The target is a DUF3168 domain-containing protein from Betaproteobacteria.

Target sequence: MSIETELFAALRGLVSDRVFPDVAPENTSRPYITYQQTGGDAVNFVESTIPSKKNARMQINVWADTRLQATAMGGAVEDVLRTLIALQPTVLGAAIATYDDETKLRGTLQYFSLWI

Starting minibinder sequence: DNPPYKVTRRQIRKLERRIARRDKKFNRLFRDYVANGGSPDSPSAQQLAQANNQIIRDKRRLRRLKARFAAQ

Backbone model:
Amino acid sequence: MSIETELFAALRGLVSDRVFPDVAPENTSRPYITYQQTGGDAVNFVESTIPSKKNARMQINVWADTRLQATAMGGAVEDVLRTLIALQPTVLGAAIATYDDETKLRGTLQYFSLWI
Amino acid sequence: DNPPYKVTRRQIRKLERRIARRDKKFNRLFRDYVANGGSPDSPSAQQLAQANNQIIRDKRRLRRLKARFAAQ
């Protein structure tokens, strides 16, 4: 099961399936969520075994028409990801408010460590 | 005399390399942001958000270039 499949399944209900890798299609209805993997720690065991899970550092953006909508949806995303116990979620900082002057949308930016 | 401009693999790879360089800078800003307590209201959080938006704009352009290349 890929991290992308897990994120879509977990987050789709918040935004009527508007969950996309990297960037959303043009003219996507608001709000929507984008995600990307920005890294992941390589795990090397001293023993010759292959680790059963790999670390993924995921960046999640919410995009909405207003700051209040973006903040609320950002909180909902964080709450949902914390419930994904099998992915061993760690929140790597509070949501950062951001603004995209190309789309005029208000957003949040937040990072999570997940294991898959 | 306005011939259709074709998107080349070179143009796509050039943009991909720029995104990769900006990703590396972003990761350094992220490490500093976390090391400084991860405050969302700090100047370092603002720098991170601005760098992120620059990468998002580049990725949006990359998507459009790839779509044009595939349609040629």

All structures and outcomes described here are computed predictions, untested by experiment.

The first round introduces F30→W and K59→A, and the predicted consequence for complex formation is a large loss. In the starting design, F30 on helix 1 lies against target R57, L92 and Y111, while K59 on helix 2 forms a salt bridge with target D22 and a hydrogen bond with Q36. The variant cannot be placed reliably on the target, so the cause is unresolved, and the starting design remains the parent.

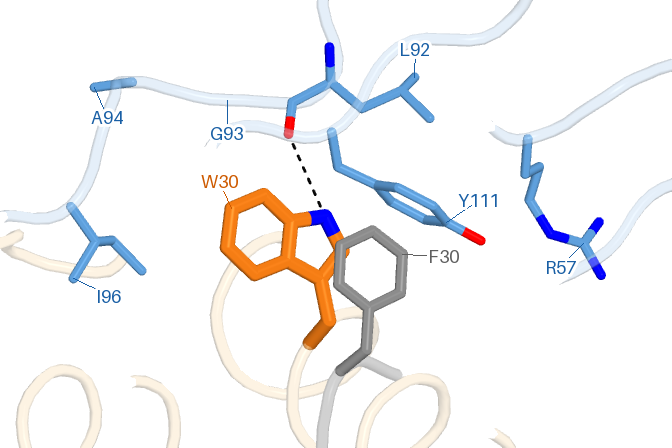
F30→W, with the old side chain in gray, the new in orange, and target residues including R57, L92 and Y111 in blue. In every panel, a dashed line is a polar contact in that particular model; the description keeps to bonds found in a majority of the models.

According to the predictions, I56→Y with R60→K severely compromises binding. On helix 2, I56 only grazes target V23, N61, W63 and D100, whereas R60 pairs with the target's acidic D100 and E102. Again no dependable complex emerges. Tyrosine may crowd its site, or lysine may fail to replace arginine's broad charged group.

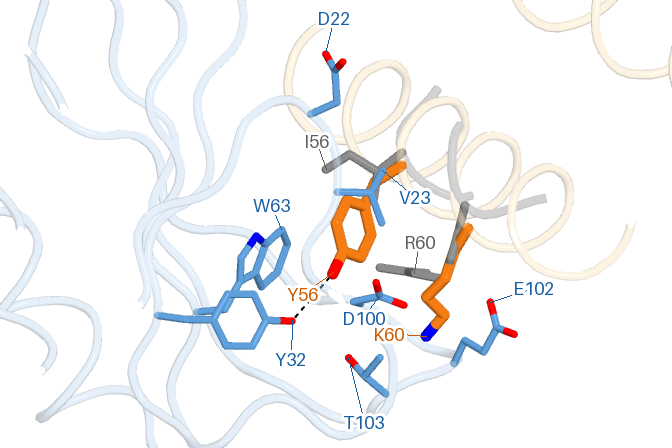
R60→K and I56→Y beside target V23, W63, D100 and E102.

Taken together, V34→Q and I56→N appear to favor binding in the model. Q34 on helix 1 just reaches target L92, where valine had no lasting contact. N56 stays loosely engaged, now also near target D22 and Q36, and binder R60 gains contact with target T103. These light contacts do not clearly explain the gain. Both changes are carried forward.

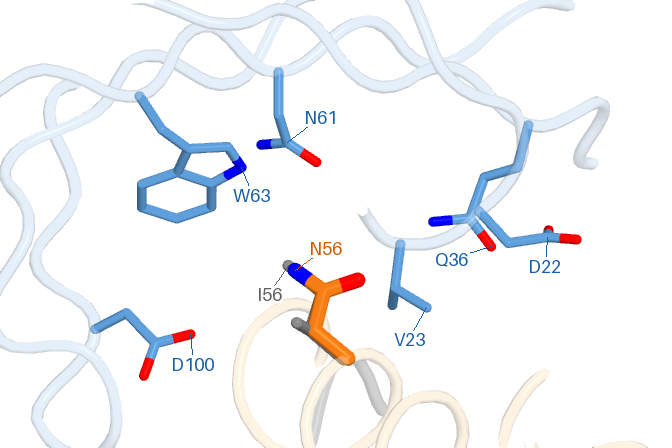
I56→N among target D22, V23, Q36, N61, W63 and D100.

With F26→R and N27→D, the binder is predicted to outperform the parent by a wide margin. F26 on helix 1 rested against target T38 and Y111; arginine instead hydrogen-bonds to target Q36 and Q59. D27 turns a hydrogen bond with target R57 into a salt bridge. Binder Q34 also gains a bond to the backbone of target L92, and binder L48 meets Y111. This partly polar surface may suit the new pair better than it does a bulky hydrophobic ring, though neither change can be credited alone. This design becomes the parent.

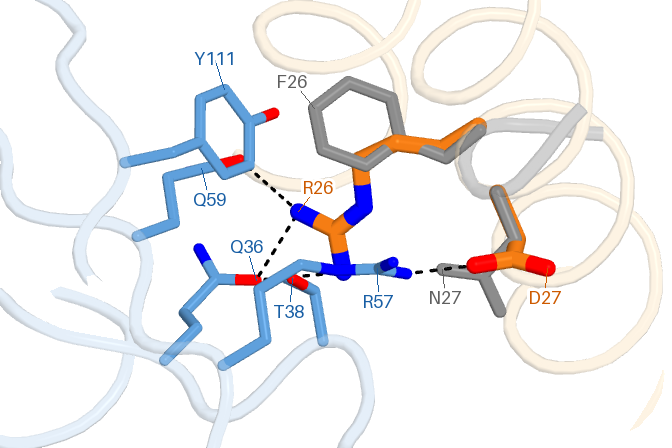
F26→R and N27→D with target Q36, T38, R57, Q59 and Y111.

For L48→E with K59→G, both on helix 2, the computed result is a large loss of binding. E48 keeps leucine's contact with target Y111 and adds a hydrogen bond to it, while G59 gives up target D22 and Q36. Plausible costs are a partly buried charge at 48 and a glycine that both empties its site and loosens the helix.

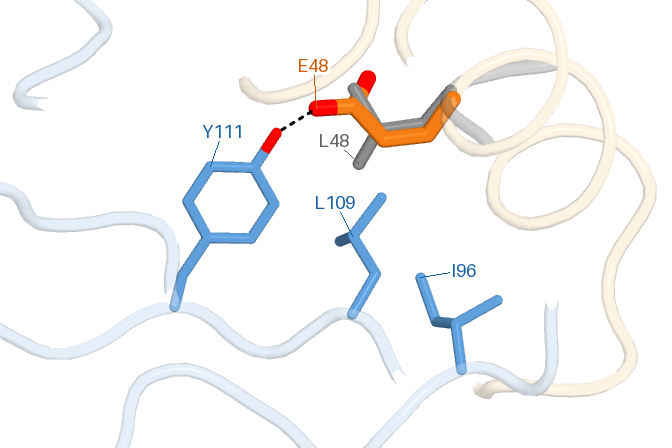
L48→E next to target I96, L109 and Y111.

In the next round, Q54→K with K59→L appears neutral for predicted binding. Binder position 54 makes no persistent contact in either form. L59 trades the salt bridge and hydrogen bond for nonpolar contact with target D22 and V23, which suggests that a substantial side chain matters more here than charge. The parent is retained.

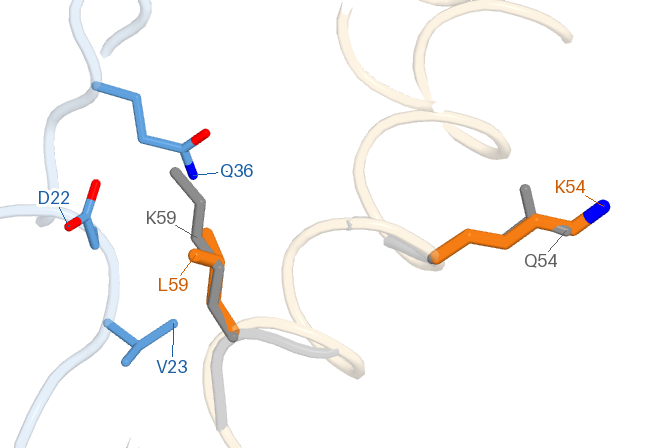
K59→L and Q54→K, shown with target D22, V23 and Q36.

As a pair, L48→S and R57→N are predicted to disfavor binding. Serine replaces leucine's hydrophobic contact with target Y111 by a hydrogen bond. Further along helix 2, asparagine still reaches target E102 but cannot form arginine's salt bridges with D101 and E102. Either the lost nonpolar surface or the lost charge could be responsible.

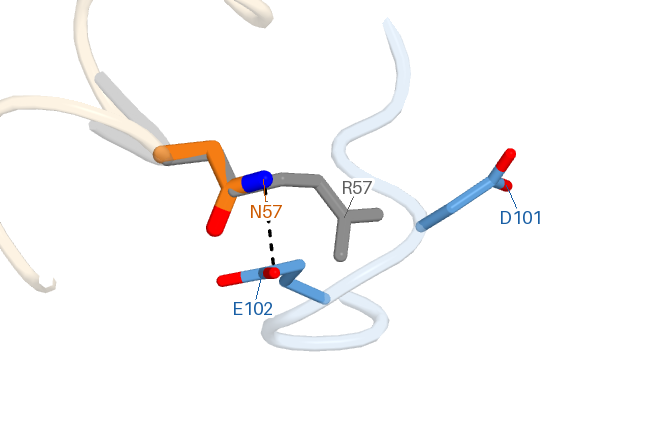
Binder R57→N facing target D101 and E102.

Assessed with P40→G and N52→V, the binder outperforms the parent in the model. V52 on helix 2 exchanges a hydrogen bond to target Q59 for nonpolar contact with it and stays against target L109. In the binder's loop, G40 largely releases proline's hold on target A94 and I96, while binder G38 gains a backbone-to-backbone hydrogen bond with A94. Binder R26 shifts its hydrogen bonding to target Y111. A more pliable loop, a more hydrophobic neighbor for L109, or both may account for the gain. Both changes are kept.

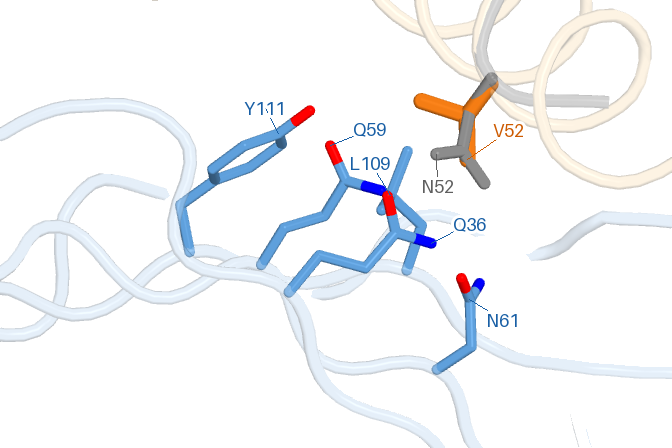
N52→V with target Q36, Q59, N61, L109 and Y111.

The expected effect of F30→A with R60→Q on complex formation is a large loss. Alanine retains only target Y111, leaving R57 and L92. Glutamine bonds to the backbone of target A24 but forfeits the salt bridges to D100 and E102. The bridge from binder D27 to target R57 also disappears. Both helices thus lose anchoring contacts, and their shares of the damage cannot be separated.

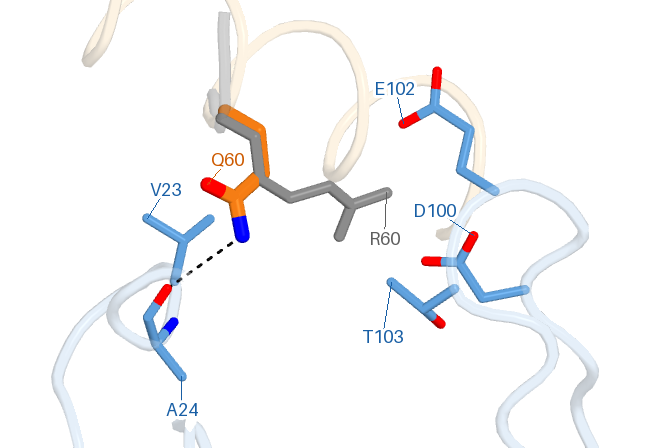
R60→Q near target V23, A24, D100 and E102.

By the predictions, R26→V with Q50→N leaves binding about the same, so the parent stands. Valine loses arginine's contact with target T38 and its bond to Y111, and position 50 on helix 2 loses a marginal contact with target Y99. Binder N56 gains a bond to target N61. Arginine's particular contacts at 26 therefore seem dispensable.

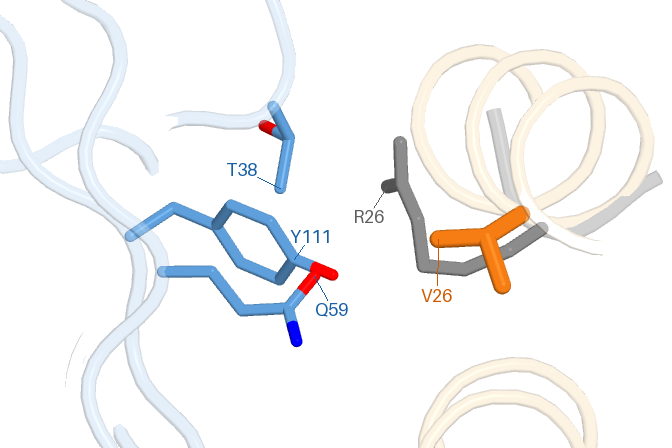
R26→V beside target T38, Q59 and Y111.

Considered jointly, K25→R and Q34→M appear binding-neutral in the model and are not adopted. Position 25 on helix 1 has no stable partner before or after. Methionine lies against target L92 where glutamine bonded to its backbone, and the two ways of engaging that residue seem comparable.

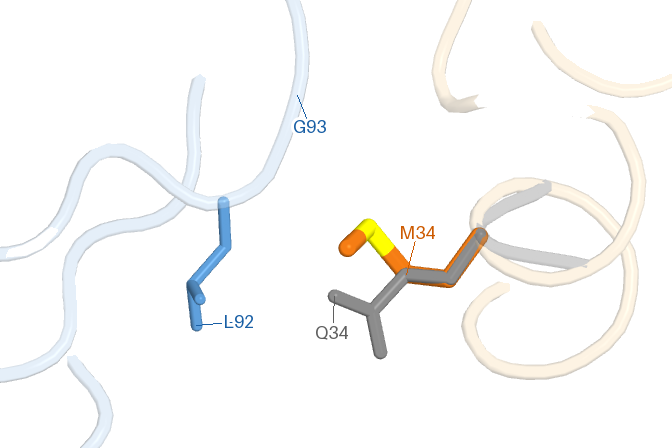
Q34→M alongside target L92 and G93.

Carrying R26→L and A49→L, the binder is predicted to fall far short of the parent. L26 only skims target T38, Q59 and Y111. L49 on helix 2 presses against target I96, T98 and L109, which alanine scarcely reached, yet binder Y33 and Q34 lose their bonds to the target backbone. Since valine is tolerated at 26, the likelier explanation is that the larger residue at 49 props the interface apart.

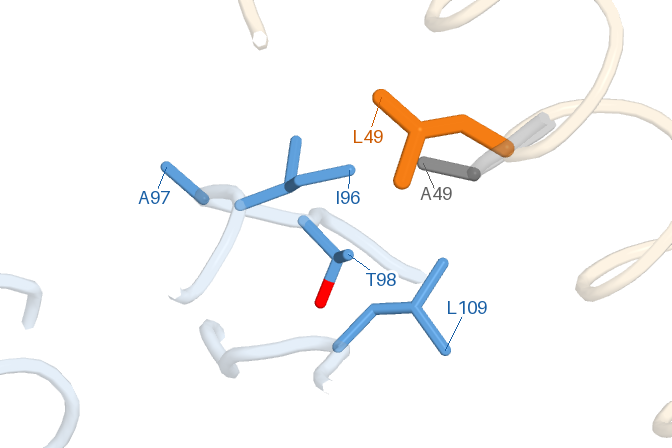
A49→L with target I96, A97, T98 and L109.

D27→N with R57→K makes no appreciable difference to predicted complex formation, and the parent is unchanged. N27 returns to a hydrogen bond with target R57, so a salt bridge there appears optional. Binder K57 keeps the bridge to target D101 and still touches E102, though without pairing with its charge.

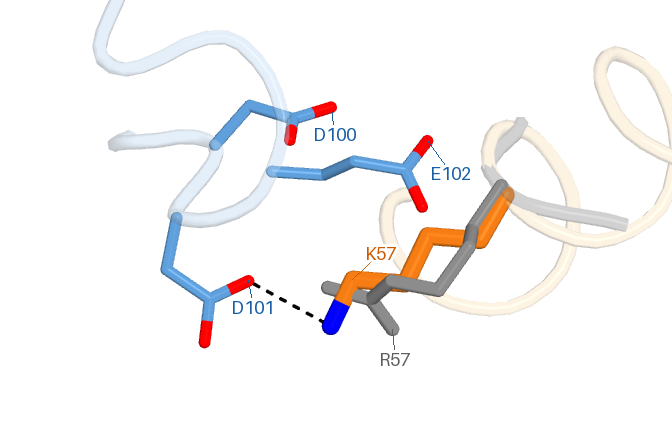
Binder R57→K near target D100, D101 and E102.

The calculations suggest that V52→Y with N56→L is neutral for binding. Tyrosine keeps target Q59 and L109 and adds N61, while leucine swaps a hydrogen bond to target Q36 for hydrophobic contact with V23 and W63. These additions may be offset by lost links from binder N53 to target T98 and from binder R57 to target E102. Neither change is kept.

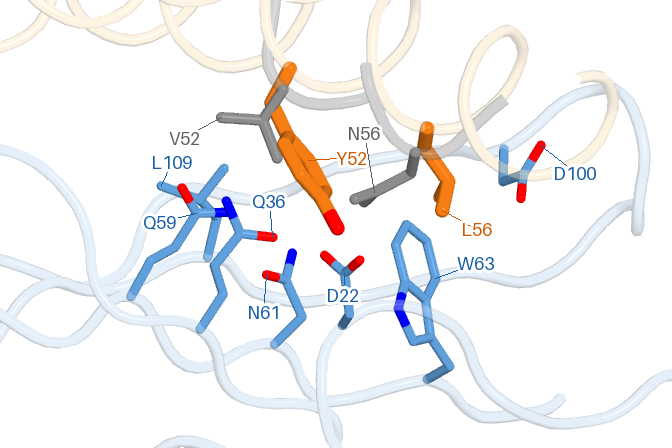
V52→Y and N56→L among target Q36, Q59, N61, W63 and L109.

In combination, R57→K and K59→L are predicted neither to favor nor to disfavor binding, leaving the parent in place. K57 again holds target D101. L59 only brushes target D22, V23 and Q36, further evidence that lysine's polar contacts at this position are not essential.

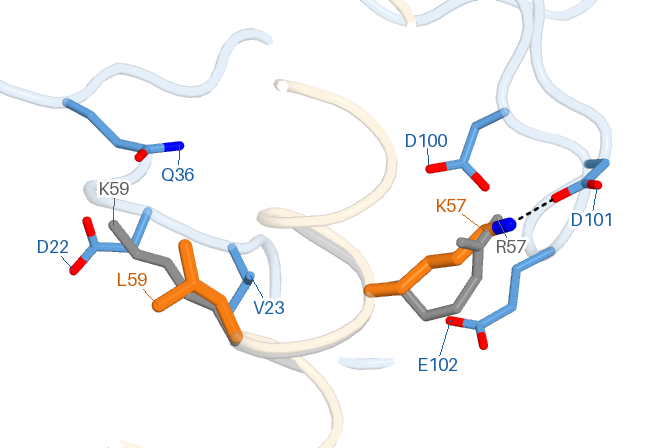
Binder K59→L and R57→K with target D22, V23, Q36, D101 and E102.

With R26→T and S39→V, the binder is expected to perform like the parent, which is retained. Threonine, like valine before it, gives up target T38 and sits lightly by Q59 and Y111. Position 39 in the binder's loop remains at the fringe of target A94 with either side chain.

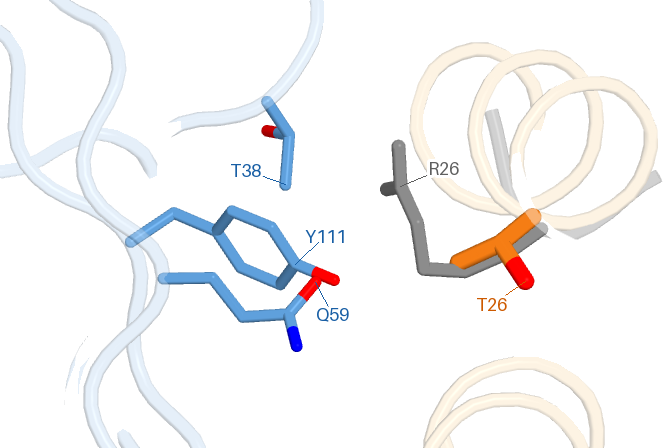
R26→T next to target T38, Q59 and Y111.

For Y33→F with Q50→L, the modelled consequence is essentially no difference in binding, and neither is carried forward. F33 on helix 1 preserves the ring's contact with target G93 and I96 but lacks the hydroxyl that bonded to the backbone of A94. L50 finds no steady partner. The ring seems to be the useful part of residue 33.

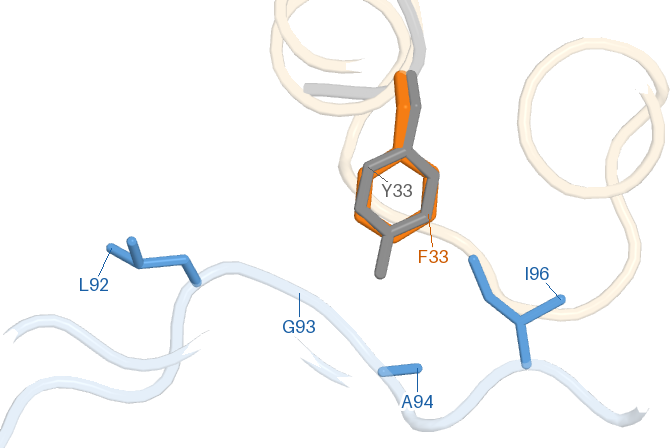
Y33→F against target L92, G93, A94 and I96.

According to the model, R26→F with R57→M greatly compromises binding. F26 rests on target T38 and Y111 without a hydrogen bond, and its helix 1 neighbors D27, F30 and Y33 lose interactions with target R57, L92 and G93, respectively. Methionine touches target E102 but forms no salt bridge. The ring may displace helix 1, and the missing charge may weaken the hold of helix 2.

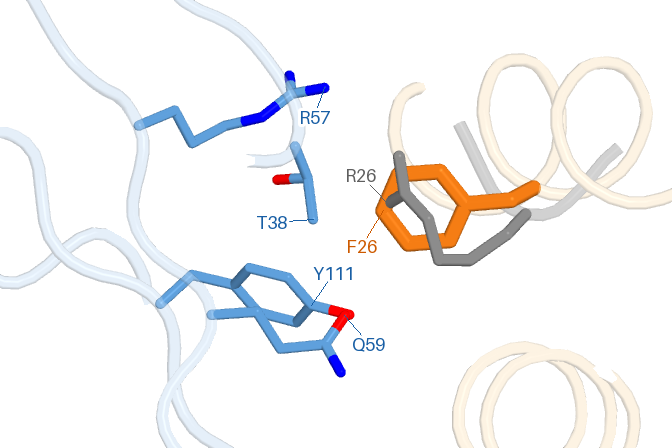
R26→F with target T38, R57, Q59 and Y111.

Taken as a pair, Q46→R and R57→K appear neutral for computed binding. Position 46 on helix 2 loses only a glancing contact with target A97, and K57 once more maintains the salt bridge to target D101. The parent is kept.

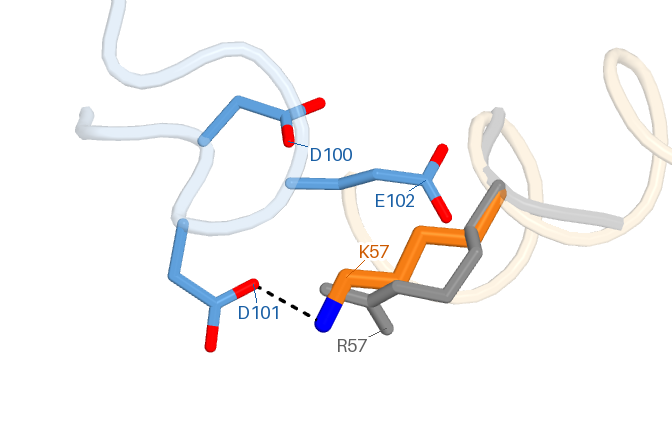
Binder R57→K beside target D100, D101 and E102.

The best design carries F26→R, N27→D, V34→Q, P40→G, N52→V and I56→N. It is predicted to bind far better than the starting design, with a confidently modelled interface.

Final sequence: DNPPYKVTRRQIRKLERRIARRDKKRDRLFRDYQANGGSGDSPSAQQLAQAVNQINRDKRRLRRLKARFAAQ

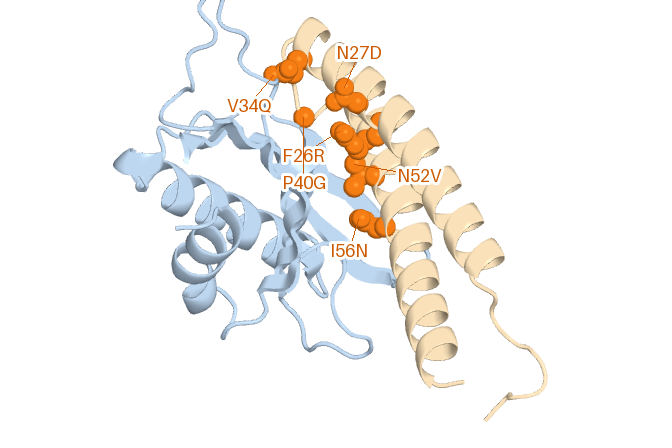
The whole final complex, with the target in pale blue, the binder in pale orange, and side chains that differ from the start as orange spheres.

The predictions favor a binder that lays nonpolar side chains across the target's strands and offers positive charge to its acidic residues. Binder F30 and an aromatic ring at 33 cover target L92, I96 and Y111, supported by leucine at 48 and valine at 52 around target L109. Position 49 seems best kept small, and glycine at 40 accompanies a backbone bond from the binder's loop to target A94. Binder position 27 can address target R57 with aspartate or asparagine, while 26 accepts arginine, valine or threonine. Toward target D100, D101 and E102, the favored residues are arginine or lysine at binder position 57 and arginine at 60; position 59 accepts lysine or leucine. Binder N53, R63 and R64 add polar contacts but were never varied.

Because the changes came in pairs, the features to avoid are inferred: phenylalanine or possibly leucine at 26, tryptophan or alanine at 30, polar residues at 48, added bulk at 49, tyrosine at 56, an uncharged residue at 57, alanine or glycine at 59, and replacement of arginine at 60.